Changing an antibody Fv against a GGDEF domain-containing protein

The target is a GGDEF domain-containing protein from an Acidobacteriota bacterium, and the sequence used may be just one domain of it. The site spans two helices, their adjoining loops and nearby strand residues, mixing arginines and acidic groups with hydrophobic side chains. All structures and outcomes here are computed, and none has been measured.

Target sequence: MLHESSERSCAIALQGRFGHAYTEDAFRYLLALERNRSARSGRAFLLLLVDLKEHTGIGVRIDPAAAAKIFSRLWGCLRETDSIGWYREERVAAALLPHVADPPRPDLCRRIRQRAGAALVDALPSPASQLLYVRVYQLQPRVKS

Starting Fv: VH: QVQLVQSGGGLVKPGGSLRLSCAASGFTNNNYIISWIRQAPGKGLEWVSDIVQSTGSTEYADFVKGRLTISRDNVKNSMYLHMNSLRVEDTAVYYCAREGQGFNVWGQGTLVTVSA VL: EIVMTQSPGTLSLSPGETATLSCRASQMIRPGTLAWYQQRRGQAPRLLIYGASTRHTDTPDRFRGSGSGTDFILTISRLEPEDFAVYYCQYQNLFTATFGQGTKLEIK

Folding the sequences together gives this model.
């Protein structure tokens, strides 16, 4: 029987590098699970993304020191039910925010983005701090049951 | 120097209405959230509502839903708490406060007294 | 829903002493979600500490926040007359905010 370690959320394997942050594979698995849960329940959830973008709009690598600071700040302002990890390894940090009100508030994404931005202020030294970019998406299944 | 200056308030009978004002000054942009927080005499702090200043998006505590509304005037950098169908239990000092890392800017408070 | 419980309700001390004020969350919370406020008689609250342990601008260094998980402490060393006030802890995540009921620090 083959051991499927790379796609599973394994607390021992995943917690060592950036505290509570999941690897890209693990985080995308959690995201897929939440999409399935959302499709069954009809309830929305949020995906928060953090990356570094040059003035041209081109994303840059998040080095280990910057990643540690970003994940530490995100982890410290989230609910115990929220998850953090890589959306794209070393490029896009993320948080998965499953439990939102039904129906969602009209400006929820902007409100969450503003609060997450406040949590990340001063997380990185200049000039990296000026490249930091936060986005928040409300994800909803196509059909509400 | 950032400041929140409040006005309005006073004595009303149950069922009455009041409008409270909160004026912001010294803020460099309108991308902030202002919360209303109340404190009954001798009691603790209780969140009431908030508004995203730039968009007008609002949220309310369940105990005030349908009776209190918040609005804004971006030209005057002001927020208004419209209080209707007031009850004796709404008697409190009402504060406006800016959200940041904690509520880091507070207005001076406005007393609302609801009494027969 | 997260409930923040403060103890003691009232703490009576003399100037120069050290105050220890407790705040307990009904479930584990992350340290970035925890703030402390001071409210002097007749005044608005003011932020003392955010992120459980980071002093806000102009907060004297005799104010120290600590704790993690469910248990958080505000320590005020070398109490001065202006420190006798009511203290609130607050939980705030990206979605909601909740205050504790307060601890009154009064002069003995």
């Amino acid at each position: 029987m083959l051991h499927e370690s790379s796609e599973r959320s394994c607390a021992i394997a995943l917690q060592g590098r950036f505290g509570h942050a999941y690897t890209e594979d693990a985080f995308r698995y959690l995201l897929a699970l939440e999409r399935n849960r959302s499709a069954r329940s009809g309830r929305a959830f949020l995906l928060l993304l953090v990356d570094l973008k040059e003035h041209t709009g081109i994303g840059v690598r998040i080095d280990p020191a910057a990643a540690a600071k970003i994940f530490s700040r995100l982890w410290g302002c989230l609910r115990e039910t929220d998850s953090i990890g890589w959306y794209r390894e070393e490029r896009v940090a993320a948080a998965l925010l499953p439990h939102v009100a039904d129906p969602p508030r009209p400006d929820l994404c902007r409100r969450i983005r503003q609060r997450a931005g406040a949590a990340l202020v001063d997380a990185l030294p200049s000039p990296a701090s000026q490249l930091l970019y936060v986005r928040v998406y409300q994800l909803q299944p196509r059909v509400k049951s | 120097q950032v400041q929140l200056v409040q006005s309005g308030g006073g004595l009303v009978k149950p069922g009455g209405s009041l409008r409270l004002s909160c004026a912001a000054s010294g803020f460099t942009n309108n991308n902030y959230i202002i919360s209303w927080i109340r404190q009954a005499p001798g009691k603790g702090l209780e969140w009431v509502s908030d508004i995203v200043q730039s968009t007008g998006s609002t949220e309310y505590a369940d105990f005030v839903k349908g009776r209190l509304t918040i609005s804004r005037d971006n030209v005057k950098n002001s927020m208004y708490l419209h209080m209707n169908s007031l009850r004796v239990e709404d008697t409190a000092v009402y504060y406006c406060a800016r959200e940041g890392q904690g509520f880091n800017v507070w207005g001076q408070g406005t007393l609302v007294t609801v009494s027969a | 829903e997260i409930v923040m419980t403060q103890s003691p309700g009232t703490l009576s001390l003399s100037p120069g002493e050290t105050a220890t004020l407790s705040c307990r969350a009904s479930q584990m919370i992350r340290p970035g979600t925890l703030a402390w406020y001071q409210q002097r008689r007749g005044q608005a609250p003011r932020l003392l500490i955010y992120g459980a342990s980071t002093r806000h601008t102009d907060t004297p260094d005799r104010f120290r926040g600590s704790g993690s998980g469910t248990d958080f402490i505000l320590t005020i060393s070398r109490l001065e007359p202006e420190d006798f006030a009511v203290y609130y802890c607050q939980y705030q995540n990206l979605f909601t905010a909740t205050f504790g009921q307060g601890t009154k620090l009064e002069i003995k």

Numbering is sequential along each chain. Residues labelled heavy-chain or light-chain belong to the antibody, and their contact partners to the target. Each variant is built from and compared with the parent, the best design so far.

The first variant combines heavy-chain Ser54Pro with light-chain Gly32Lys and Leu94Tyr. Predicted binding is greatly reduced, and no reliable pose emerges. In the parent, light-chain Leu94 lies against the target's Cys77, Leu78, Ile112, Arg115 and Ala116, light-chain Gly32 makes a backbone hydrogen bond with Gly76, and heavy-chain Ser54 has no lasting contact. Larger side chains may crowd the two close approaches, but the three effects cannot be separated.

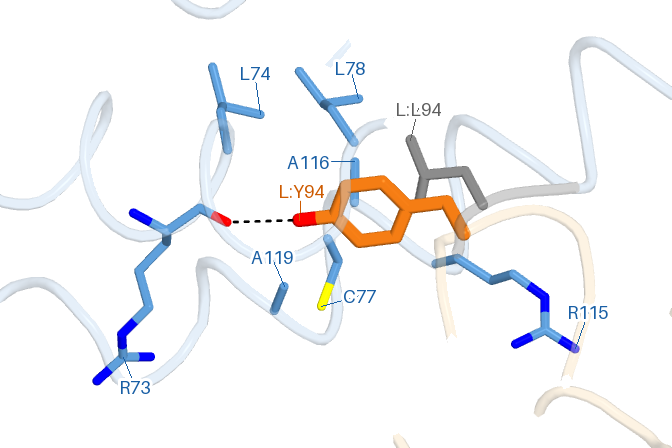
Light-chain Leu94Tyr near target Cys77, Leu78, Arg115 and Ala116, with the old side chain gray, the new one orange and target residues blue. These views use one predicted model apiece and draw its polar contacts as dashes; only those that persist from model to model count as bonds in the text.

Heavy-chain Gly100Arg, in CDR-H3, leaves predicted binding essentially unchanged. The glycine has no steady partner, while the arginine reaches the target's Val121. That contact brings no evident benefit, and the parent stays.

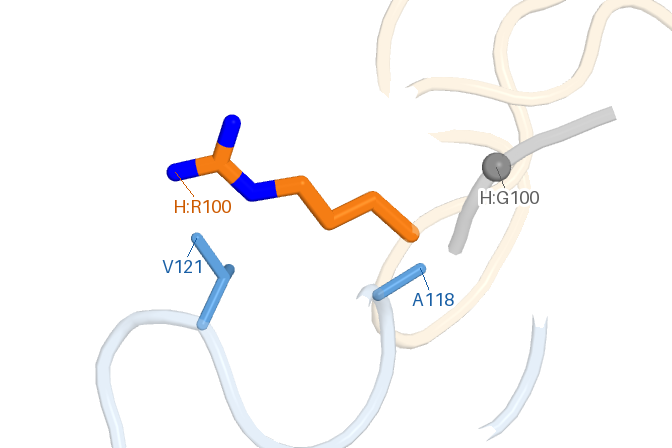
Heavy-chain Gly100Arg beside target Ala118 and Val121.

With light-chain Arg30Trp, in CDR-L1, predicted binding is about the same. The arginine forms a salt bridge with the target's Glu80 and hydrogen bonds to the backbone of Trp75, Arg79 and Asp82. Tryptophan keeps only the Arg79 bond, but still packs against Trp75, Leu78 and Glu80 and adds His20. Aromatic packing and new heavy-chain hydrogen bonds may offset the lost polar contacts. The change is not kept.

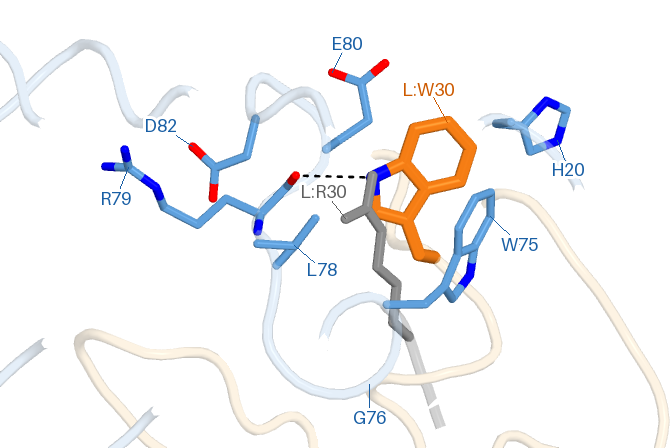
Light-chain Arg30Trp with target His20, Trp75, Arg79, Glu80 and Asp82.

Light-chain Arg30Gln, Gly32His and Leu94Val together underperform badly in silico, giving no dependable pose. Glutamine cannot make the salt bridge to the target's Glu80, histidine adds bulk beside Gly76, and valine has less reach than leucine. Any of these could contribute.

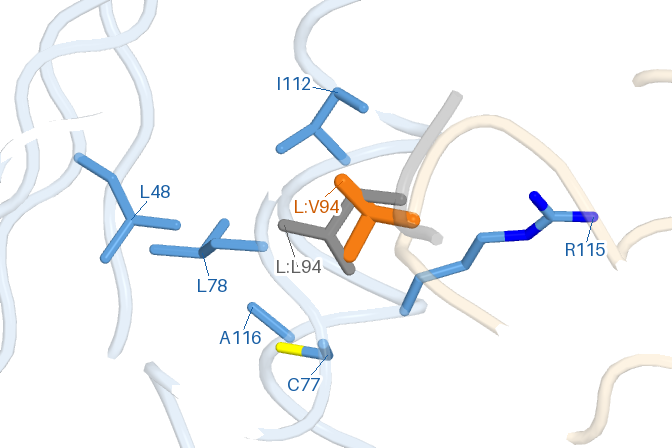
Light-chain Leu94Val among target Cys77, Leu78, Ile112, Arg115 and Ala116.

Light-chain Leu94Ser, alone, sharply reduces predicted binding. Serine hydrogen bonds to the backbone of the target's Cys77 and stays against Arg115, but the packing with Cys77, Leu78, Ile112 and Ala116 is gone. The new polar bonds apparently cannot replace leucine's fit between the two helices.

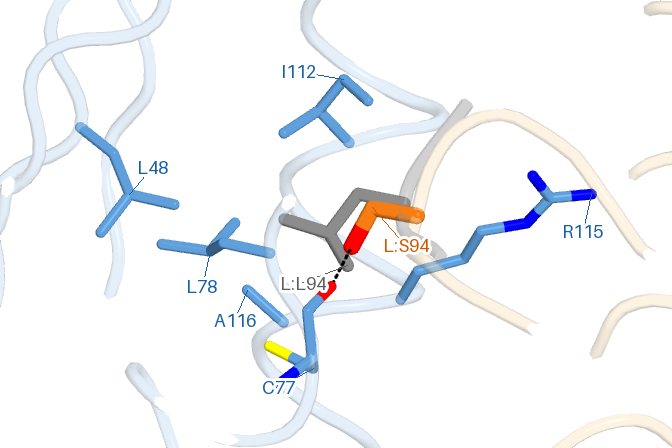
Light-chain Leu94Ser with target Cys77, Leu78, Ile112, Arg115 and Ala116.

Next come heavy-chain Asp50Val and Glu59Gly with light-chain Tyr91Trp. Predicted binding falls steeply, and the complex cannot be placed with confidence. In the parent, heavy-chain Asp50 pairs with the target's Arg111 and Arg115, and heavy-chain Glu59 with Arg105 and Arg111, whereas light-chain Tyr91 only grazes Arg79. Removing both acids from this basic surface is the likeliest cause, though the tryptophan cannot be excluded.

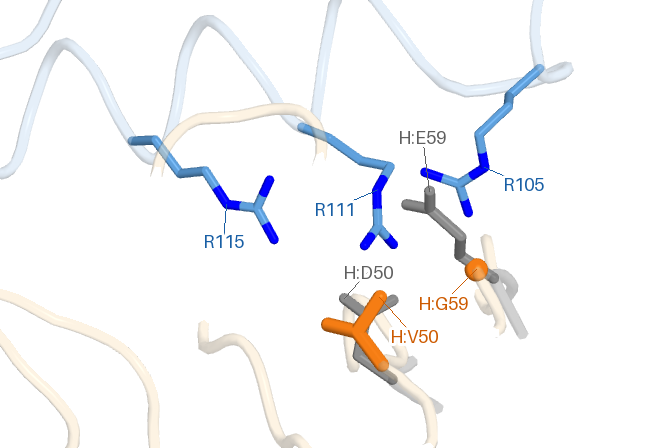
Heavy-chain Asp50Val and Glu59Gly laid onto the parent's pose, with target Arg105, Arg111 and Arg115.

The variant carrying heavy-chain Asn31Glu and Glu99Gln and light-chain Phe95Ile underperforms by a wide margin in silico. Heavy-chain residue 31 trades a backbone hydrogen bond to the target's Gln114 for a salt bridge with Arg113, and heavy-chain residue 99 trades its Arg115 salt bridge for a hydrogen bond. Light-chain Phe95 sits among Leu46, Arg79, Leu97, Val100, Leu108 and Ile112, of which isoleucine keeps only Arg79 and Val100. An underfilled hydrophobic pocket is a plausible explanation, but is not tested separately.

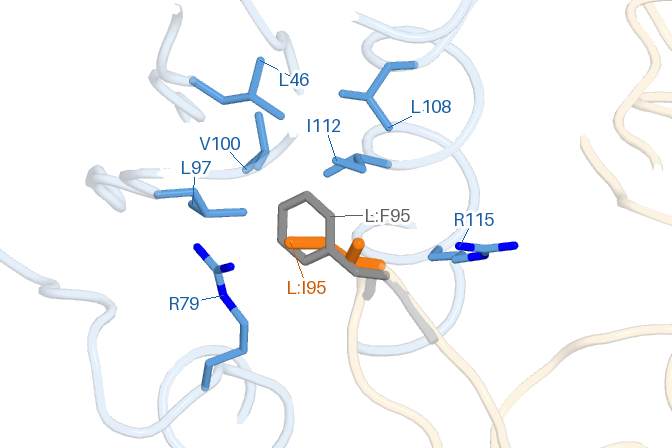
Light-chain Phe95Ile with target Leu46, Arg79, Leu97, Val100, Leu108 and Ile112.

Light-chain Leu94Gln greatly reduces predicted binding and leaves no credible pose. Glutamine is close to leucine in size but brings an amide toward the target's Leu78, Ile112 and Ala116. Taken with the serine result, this suggests the position needs hydrophobic character as well as volume.

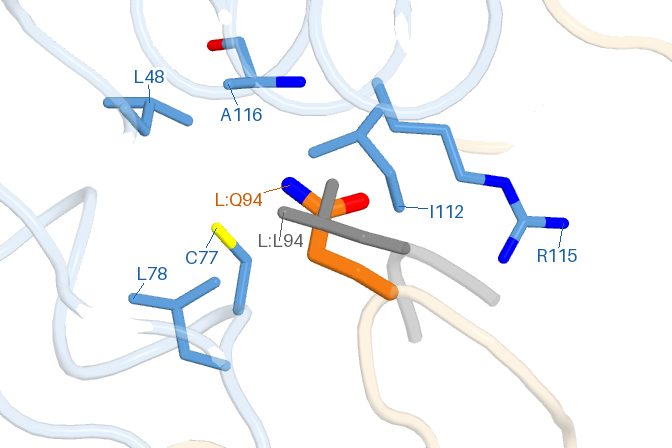
Light-chain Leu94Gln among target Cys77, Leu78, Ile112 and Ala116.

For heavy-chain Ser57Ile with light-chain Arg30Lys and Tyr91His, predicted binding is reduced. Heavy-chain residue 57 gives up the target's Asp107 and a backbone hydrogen bond to Arg111, resting instead against Arg110 and Gln114. The light-chain lysine still bonds to the backbone of the loop around Glu80 but loses the salt bridge, and the histidine has no steady contact. Since tryptophan also lacks that bridge and is tolerated, its loss alone is an unconvincing explanation.

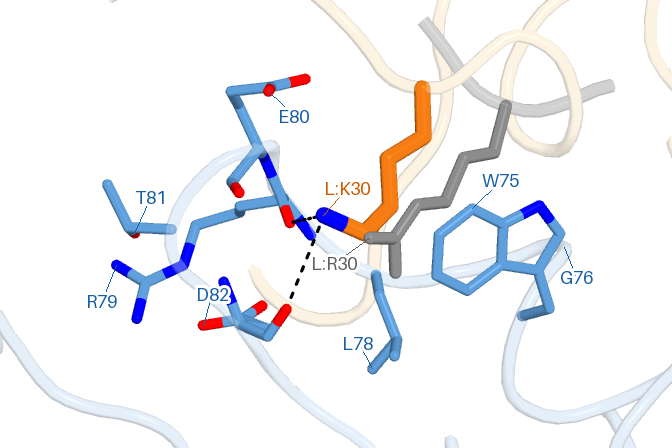
Light-chain Arg30Lys beside target Trp75, Arg79, Glu80 and Asp82.

Light-chain Arg30Lys, Thr33Lys and Tyr91Phe, taken together, underperform severely in silico, with no trustworthy pose. The parent's light-chain Thr33 lies against the target's Cys77 and shares a backbone hydrogen bond with Gly76. A long, charged lysine may fit poorly there, although it comes with two other changes.

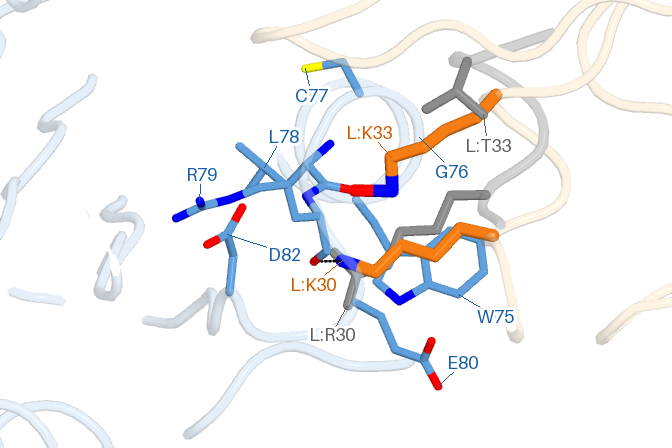
Light-chain Arg30Lys and Thr33Lys with target Trp75, Gly76, Cys77 and Glu80.

Heavy-chain Ile33Met and Val52Leu with light-chain Phe95Trp improve predicted binding. The methionine extends isoleucine's contact with the target's Arg115 to Arg111 and Gln114, and the leucine touches Gln114 where valine touched Arg111. Tryptophan keeps all of phenylalanine's pocket partners except Val100 and adds a backbone hydrogen bond to Arg115. Larger nonpolar side chains may fill the interface better, though the credit belongs to the set. All three changes pass into the new parent.

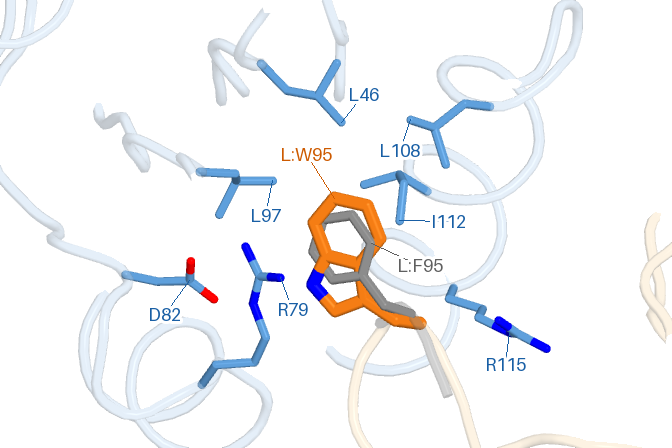
Light-chain Phe95Trp with target Leu46, Arg79, Leu97, Leu108, Ile112 and Arg115.

Heavy-chain Tyr32Asp and Glu59Leu with light-chain Thr33Gln underperform in silico. The aspartate, like the tyrosine, only brushes the target's Gln114. The leucine still lies against Arg105 and Arg111 but cannot form the Arg105 salt bridge. The glutamine keeps the Gly76 backbone bond and exchanges packing on Cys77 for a hydrogen bond to the Leu78 backbone. Either loss could matter.

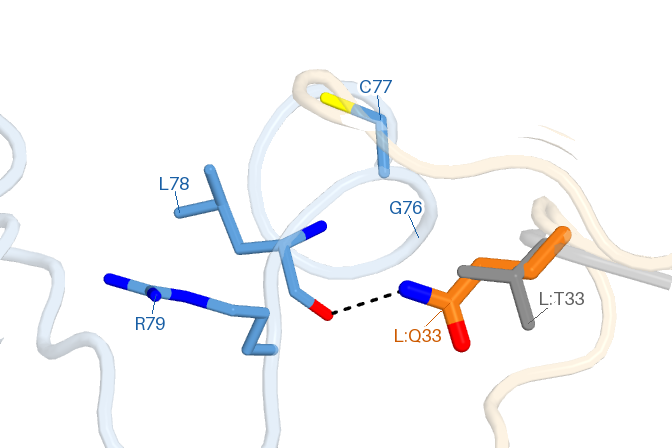
Light-chain Thr33Gln near target Gly76, Cys77 and Leu78.

A single charge reversal, heavy-chain Glu99Lys, outperforms the parent in silico. The glutamate's salt bridge to the target's Arg115 disappears, the lysine finds no stable partner, and the pose shifts. Heavy-chain Asn31 moves from Gln114 to Val121, heavy-chain Thr55 meets Gln114, and heavy-chain Ser57 leaves Asp107 and gains a backbone hydrogen bond to Arg115. Heavy-chain Asp50 loses Arg111 but keeps Arg115. The gain presumably comes from this rearrangement, since the lysine's own contacts cannot explain it. This becomes the parent.

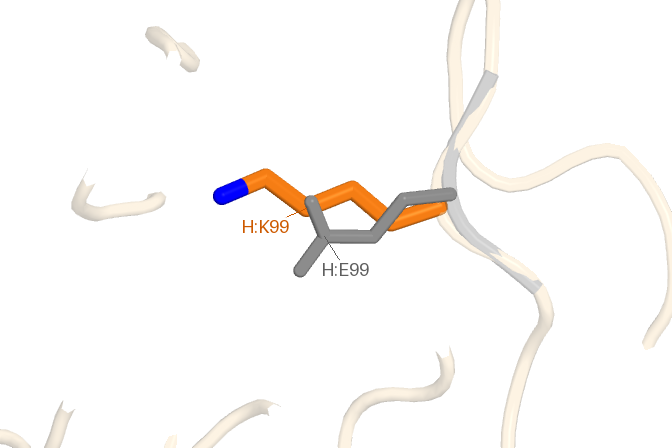
Heavy-chain Glu99Lys with the old binder laid onto the new pose, and no target residue close enough to draw.

When heavy-chain Asp50Val is made by itself, predicted binding is drastically reduced and no convincing pose remains. With heavy-chain Glu99 gone, this aspartate supplies the remaining salt bridge to the target's Arg115. Valine probably leaves that arginine without a compensating charge in the interface.

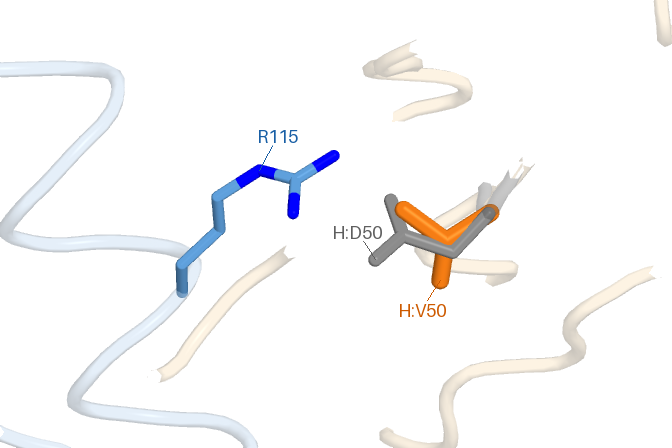
Heavy-chain Asp50Val laid onto the parent's pose, beside target Arg115.

Heavy-chain Asn29Gly and Glu59His with light-chain Leu94Val strongly reduce predicted binding. The glycine gives up only a glancing contact with the target's Val121, but the histidine loses the salt bridges to Arg105 and Arg111. Valine keeps the backbone bonds to Cys77 and Arg115 yet no longer reaches Leu78 or Ala116. Both the lost charge and the thinner packing may contribute.

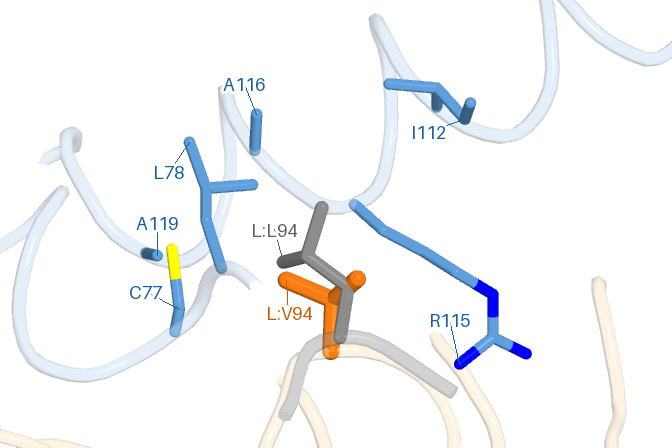
Light-chain Leu94Val with target Cys77, Leu78, Arg115 and Ala116.

Heavy-chain Gly100Arg combined with light-chain Gly32Glu and Thr54Ser improves predicted binding. In this pose the arginine forms a salt bridge with the target's Asp122, which heavy-chain Arg98 gives up, although it also comes near the like charge of Arg73. The glutamate packs against Trp75, which glycine only skimmed, and light-chain residue 54 has no steady contact before or after. The arginine made no clear difference in the starting design, so the gain may depend on the shifted pose or its companion changes. All three are kept.

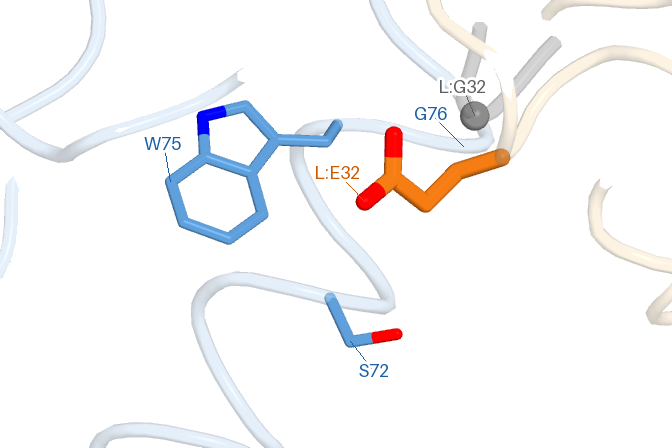
Light-chain Gly32Glu beside target Ser72, Trp75 and Gly76.

That variant is the best overall, with a confidently modelled interface and predicted binding far better than at the start. It carries heavy-chain Ile33Met, Val52Leu, Glu99Lys and Gly100Arg, and light-chain Gly32Glu, Thr54Ser and Phe95Trp.

Final Fv: VH: QVQLVQSGGGLVKPGGSLRLSCAASGFTNNNYMISWIRQAPGKGLEWVSDILQSTGSTEYADFVKGRLTISRDNVKNSMYLHMNSLRVEDTAVYYCARKRQGFNVWGQGTLVTVSA VL: EIVMTQSPGTLSLSPGETATLSCRASQMIRPETLAWYQQRRGQAPRLLIYGASSRHTDTPDRFRGSGSGTDFILTISRLEPEDFAVYYCQYQNLWTATFGQGTKLEIK

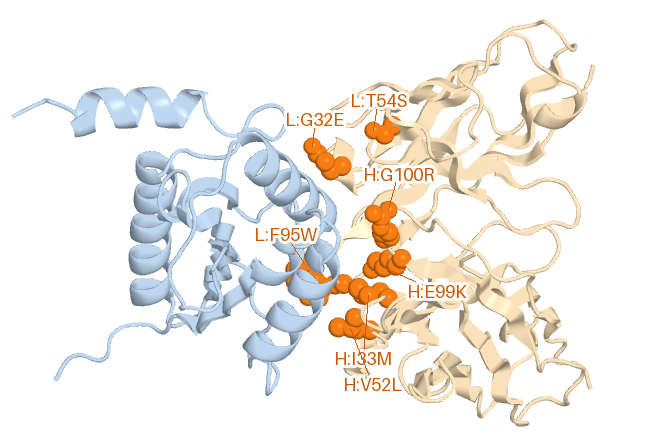
The whole final complex, with the target pale blue, the binder pale orange and side chains that differ from the start as orange spheres.

The predictions favor a hydrophobic centre in CDR-L3 with acidic partners for the target's arginines. Light-chain position 94 wants leucine against Cys77, Arg115 and Ala116, and light-chain position 95 appears to want a large aromatic against Leu97 and Ile112. Heavy-chain Asp50 should stay paired with Arg115. Heavy-chain Glu59 is worth keeping opposite Arg111, though it is never changed alone. Acid is not favored everywhere, since heavy-chain position 99 does better with lysine than glutamate.

Around this centre, light-chain position 30 accepts arginine or tryptophan against Trp75 and Glu80. Heavy-chain Met33, Leu52 and Arg100 and light-chain Glu32 are supported only in combination. The clearest things to avoid are polar side chains at light-chain position 94 and losing the acid at heavy-chain position 50. With less certainty, the predictions also disfavor valine or tyrosine at light-chain position 94, a smaller residue at light-chain position 95, and long side chains in place of light-chain Thr33.